Designing a nanobody against YafQ

The target is the bacterial mRNA interferase YafQ.

Target sequence: MNDDLKPVLVALATDQPLDVRYRDHDLSGDWAGYRECHIKPDLLLIYRKSDADTLRLARLGSHSELFG

Starting nanobody: QWQLVESGGGLVQAGGSLRLSCTASGFTLDDLLTGWYRQTAGNEREWVAFILDGIYIKYADSVKGRFTISRDNAKNTVYLQMNSLKPEDTAVYYCATIPLNYVRLGDLTWYWGQGTPVTVSS

Predicted starting complex, target first:
Amino acid sequence: MNDDLKPVLVALATDQPLDVRYRDHDLSGDWAGYRECHIKPDLLLIYRKSDADTLRLARLGSHSELFG
Amino acid sequence: QWQLVESGGGLVQAGGSLRLSCTASGFTLDDLLTGWYRQTAGNEREWVAFILDGIYIKYADSVKGRFTISRDNAKNTVYLQMNSLKPEDTAVYYCATIPLNYVRLGDLTWYWGQGTPVTVSS
């Protein structure tokens, strides 16, 4: 696992708040119900915690890869 | 096949101590995020502590300084040492694991044990 990704996934899996530097926020439109955070400036994670037992990792990549 | 079995719960007086054990069978815990959660009647489960690789260890604020999580890979077991117990620690304690060291896109799902009840009397 990428060392940059592990702290974020641990926080999400344990329902801990993400550090503000990850710029975690809700998405809208086609991604309504999902959130996005910045693992690092050029690495984004789109995810959803659908219930207490499941964490869905939908996309991982650079901004241009995900939205370009 | 895959099981998590908790043990060590029971009745204890406030100020006392208990050690909970969570033993896995059918798989090994050493690459997995493993944690303890607790639940009181009518409430959602709340996390208590977790351990990953023996290096990433976190505690809920309500238990810091009183509870200690540890792992014994030879016994495939994660422990929760609970000291200075309070009546508000009364709950069913669950062990759970998720394969964060093997992460890919898709759904990551917790595997849960059956729970071990802990009652702390005043």

Every structure and binding outcome here is a computer prediction, and none has been measured in the lab.

What do the swaps V103T and L105I do in the binder's CDR3 loop?

Result: The pair is predicted to be harmless but no improvement, so the start remains the running best. I105 rests against target L57, A58 and R59 just as leucine did. The more polar T103 lets go of target M1, and binder Y56 leaves target K6, at no apparent net cost.

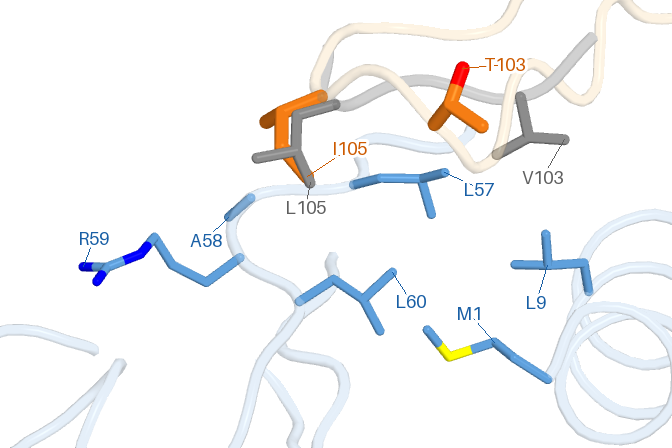
V103T and L105I near target M1 and L57 to L60, with old side chains gray, new ones orange and target residues blue. These views use one predicted model apiece and draw its polar contacts as dashes; only those that persist from model to model count as bonds in the text.

What about T109R, further along CDR3?

Result: This mutant is superior by the score and becomes the running best. Threonine only grazed target D53 and T54, whereas arginine lies against T54 and hydrogen bonds to it. Its longer reach probably helps, and binder I98 also settles onto target A13.

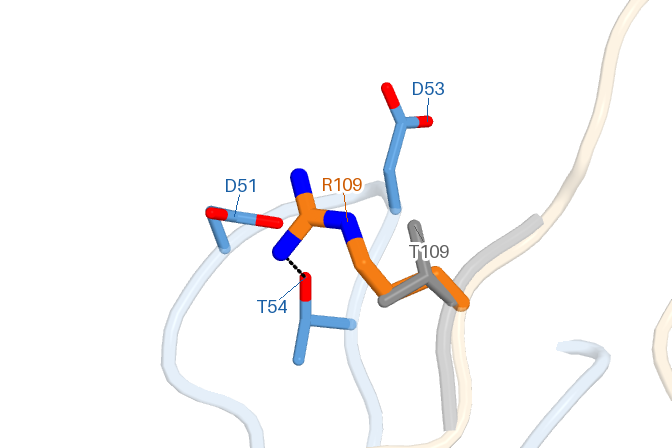
T109R beside target D51, D53 and T54.

What if K58R in CDR2 comes with the reversal R109T?

Result: The calculation disfavors the combination. Binder R58 gains a hydrogen bond to target Q16, but position 109 gives up its hold on target T54. That loss plausibly outweighs the gain.

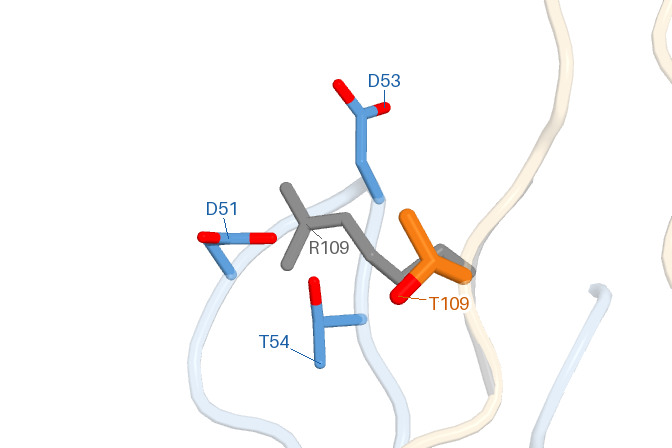
R109T beside target D51, D53 and T54.

How does L105W fare?

Result: It is predicted to be very harmful. The binder's leucine lay against target strand residues L57, A58 and R59, and with tryptophan the nanobody cannot be placed reliably. The double ring may be too bulky for a spot that accepted isoleucine.

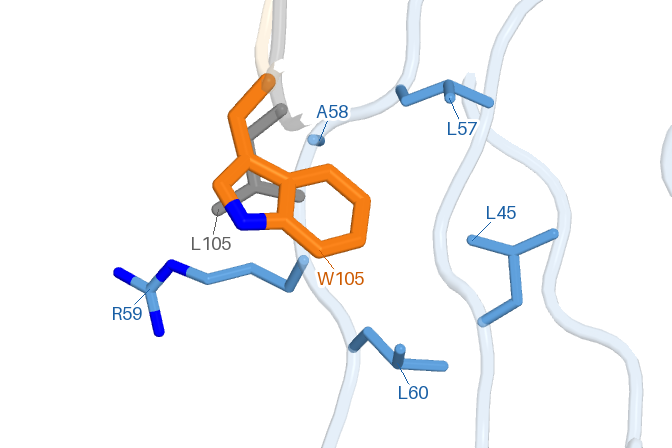
L105W near target L45 and L57 to L60.

What happens with Y102G and W110R, both in CDR3?

Result: The calculation favors this mutant, making it the running best. Binder position 102 only brushes target M1 either way. Tryptophan at 110 leaned on target A13 and D53, while arginine forms salt bridges with target D15 and D53, hydrogen bonds to the A52 backbone and keeps the backbone pairing with D53. Binder Y37 also gains a hydrogen bond to the target's T14 backbone. A positive charge between acidic residues is the likely benefit, though the swaps are not separated here.

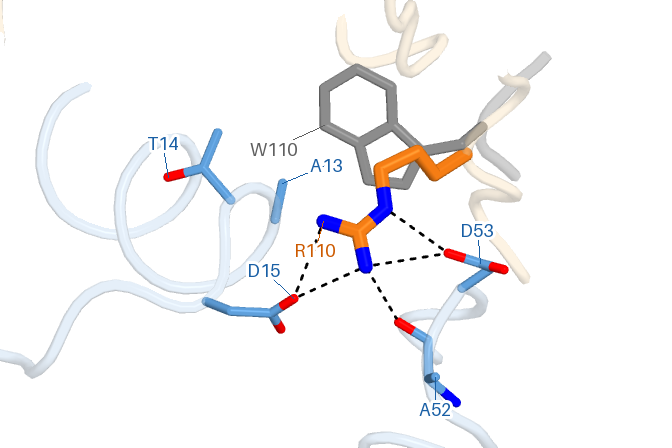
W110R among target A13, D15, A52 and D53.

What comes of pairing D107G with R110F?

Result: The mutant is far inferior by the score. No dependable complex emerges. Glycine cannot make the salt bridge that binder D107 had with target R56, nor can phenylalanine make those with target D15 and D53, so either swap could be responsible.

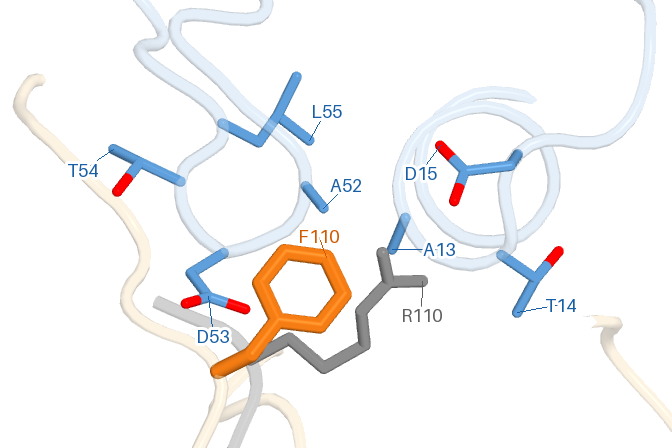
R110F near target A13 to D15 and A52 to L55.

And R110F alone?

Result: The calculation strongly disfavors it. Phenylalanine touches target A13 and D53 and keeps the backbone hydrogen bond, but the salt bridges vanish, as does the bond from binder Y37 to target T14. This isolates position 110 and suggests that an aromatic ring is a poor substitute for charge there.

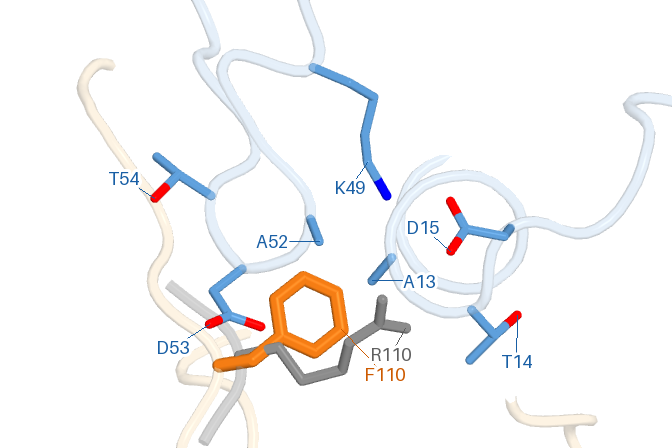
R110F with target A13, D15, K49 and D53.

How do the CDR3 swaps L100F and L108M play out?

Result: Together they are predicted to be harmful. F100 adds target M1 to the L9 and V10 that leucine touched, and M108 keeps the same contacts with target L55 and L57. Binder R109 gains a salt bridge with target D51, while binder Y37 loses its bond to target T14. These mixed changes do not clearly explain the decline.

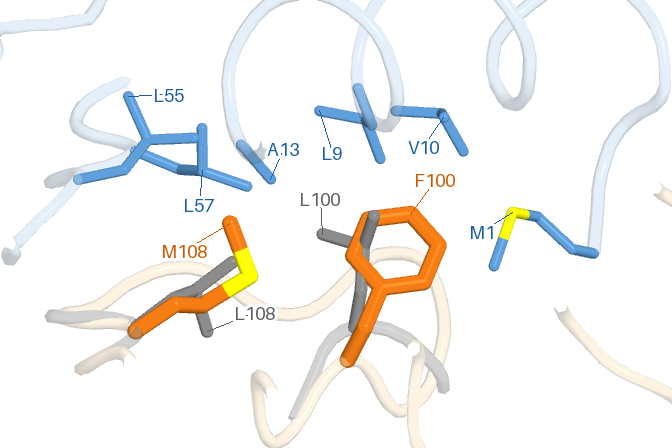
L100F and L108M near target M1, L9, V10, L55 and L57.

What if D107G is combined with R110Y?

Result: By the score, this is far inferior to the running best. The nanobody has no trustworthy placement. Tyrosine offers a hydroxyl but no positive charge, so removing the salt bridge partners of target D15, D53 and R56 is again a likely cause.

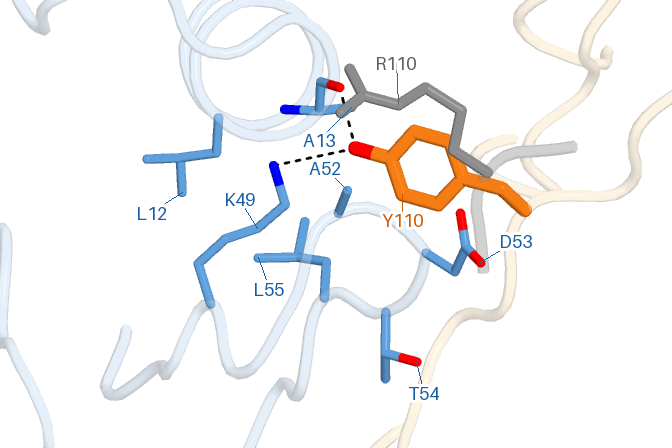
R110Y near target A13, K49, A52 and D53.

What do the neighboring swaps L105F and G106P do?

Result: They are heavily disfavored by the calculation, which finds no convincing bound arrangement. Binder G106 had a backbone hydrogen bond with target L57. Proline restricts the backbone and lacks an amide hydrogen, so it may break that pairing, while phenylalanine may crowd target L57 to R59.

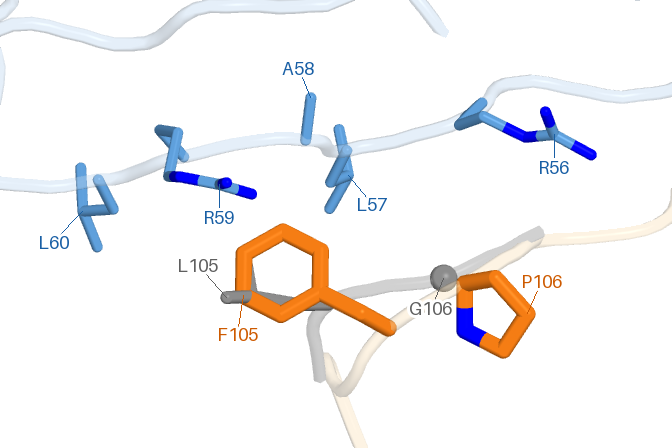
L105F and G106P along target R56 to L60.

How about I98T with R110S, both in CDR3?

Result: This pair is inferior by the score. T98 scarcely reaches target A13, where isoleucine sat. Serine preserves the backbone bond to target D53 but is short and neutral, so the missing salt bridges with target D15 and D53 are a plausible cost.

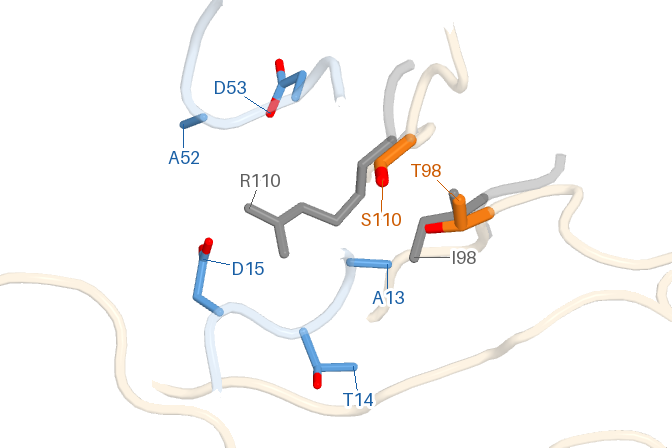
I98T and R110S near target A13, D15 and D53.

What does G106M do by itself?

Result: The swap is predicted to be harmful. The backbone bond to target L57 survives, and binder V103 even picks up target L60, so the contacts offer no explanation. Perhaps the loop takes this shape more easily with glycine.

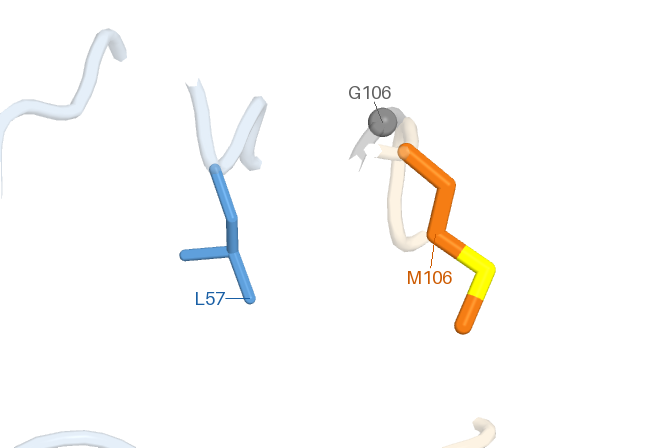
G106M beside target L57.

Where do G106Y and R110L lead?

Result: The calculation disfavors them by a wide margin and cannot settle on a complex. Tyrosine puts a ring where glycine paired with target L57, and leucine offers no charge to target D15 and D53. Both may contribute.

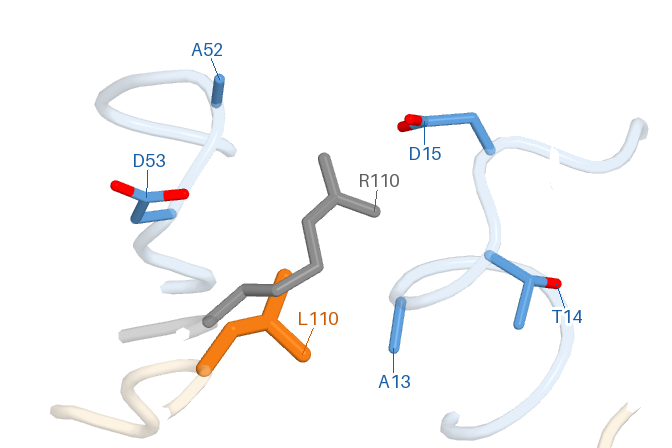
R110L among target A13, D15, A52 and D53.

What about L32R in CDR1 with G54A in CDR2?

Result: The swaps are predicted to be helpful, and both join the running best. Neither binder position has a lasting contact with the target before or after, so the interface does not explain the gain. An indirect effect on loop shape is possible.

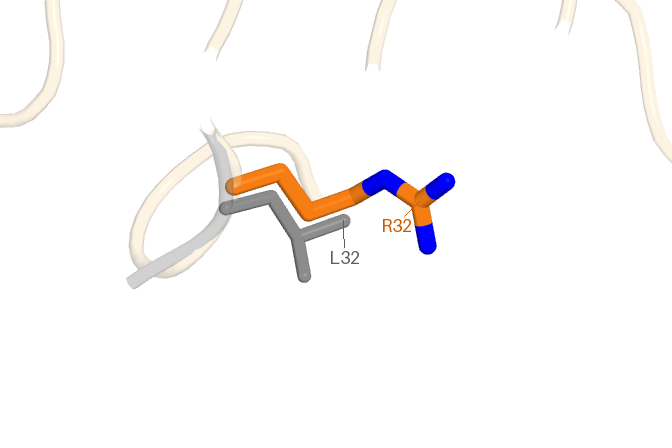
L32R, with no target residue close enough to draw.

What happens when K58N accompanies I98T?

Result: The mutant is superior by the score and takes over as the running best. N58 drops lysine's faint contact with target Q16, and T98 largely withdraws from target A13. Meanwhile binder R110 gains a hydrogen bond to the A13 backbone and binder F50 meets target V10, though binder Y37 loses its bond to target T14. The smaller threonine may give R110 room, but neither swap can be credited alone.

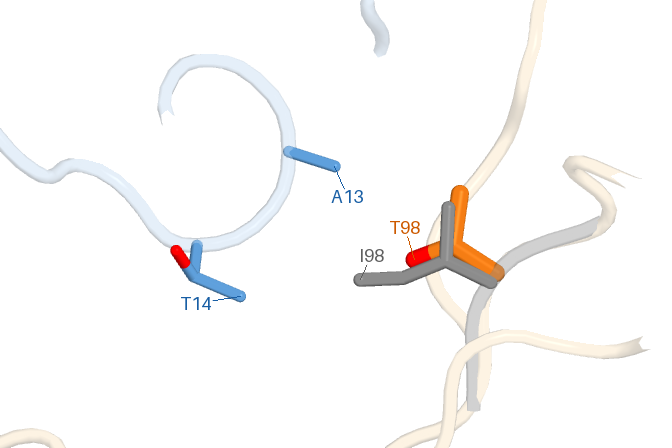
I98T beside target A13 and T14.

How does this design respond to L105I plus R110F?

Result: The pair is predicted to be severely harmful. No reliable binding geometry is found. Isoleucine kept the contacts with target L57 to R59 in an earlier mutant, so suspicion falls on the loss of arginine's salt bridges and hydrogen bonds.

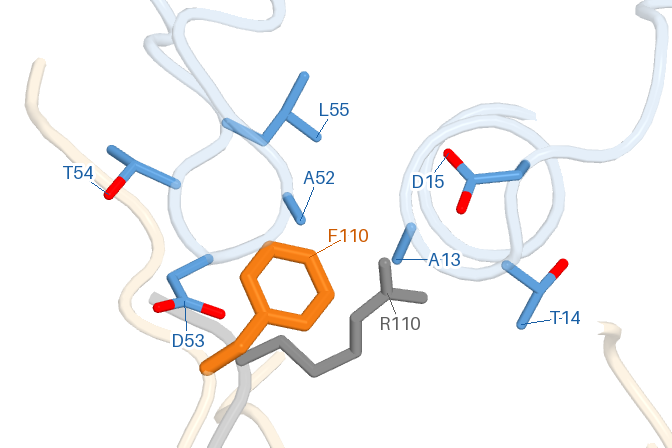
R110F near target A13, D15, D53 and L55.

And what of R109T together with R110F?

Result: The score marks this mutant as far inferior, and its position on the target is uncertain. In the running best, R109 only skims target D51, D53 and T54, while R110 bridges target D15 and D53. Losing R110 is probably the larger cost.

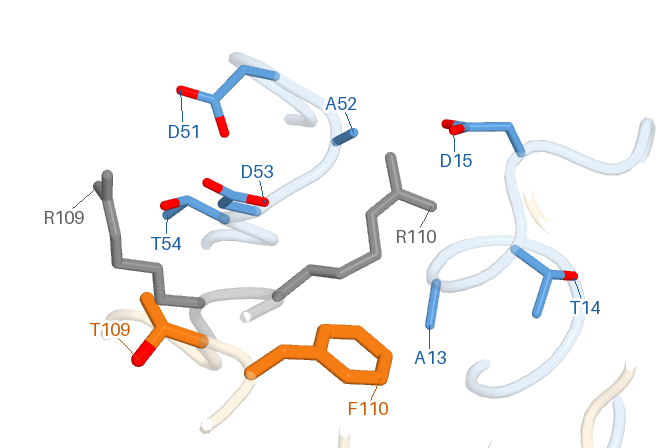
R109T and R110F near target D15, D51, D53 and T54.

The overall best design carries L32R, G54A, K58N, I98T, Y102G, T109R and W110R. It is far superior to the start by the score, and its interface is predicted with confidence.

Final nanobody: QWQLVESGGGLVQAGGSLRLSCTASGFTLDDRLTGWYRQTAGNEREWVAFILDAIYINYADSVKGRFTISRDNAKNTVYLQMNSLKPEDTAVYYCATTPLNGVRLGDLRRYWGQGTPVTVSS

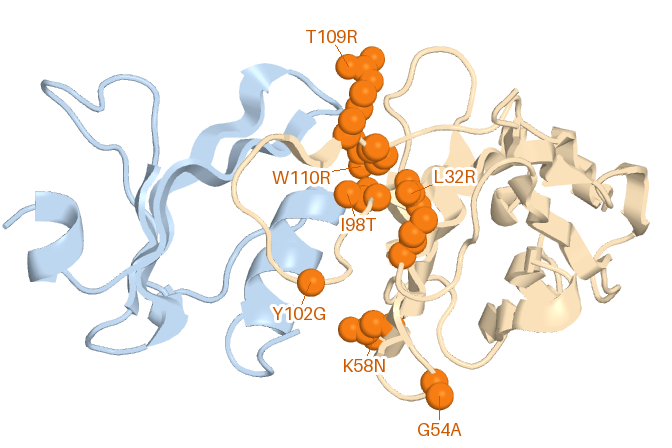
The final complex, with the target pale blue, the binder pale orange and side chains that differ from the start as orange spheres.

What does YafQ want from a binder? The predictions favor a CDR3 whose positions 106, 108 and 110 pair backbone to backbone with target L57, L55 and D53. Matching charges accompany that pairing: binder D107 faces target R56, and, with the clearest support, binder R110 bridges target D15 and D53. Arginine is also preferred to threonine at binder position 109.

The favored design sets leucines at 100, 105 and 108 against the target's helix and strand. Binder F50, L52 and Y56 cover the helix around target K6, V10 and T14, and the binder's own D53 forms a salt bridge with K6. Framework W47 and W112 meet target Q16 and D53, although these CDR2 and framework contact residues were never varied.

The predictions argue against a neutral residue at 110, against replacing glycine at 106, and against aromatic bulk at 105, where leucine or isoleucine fits.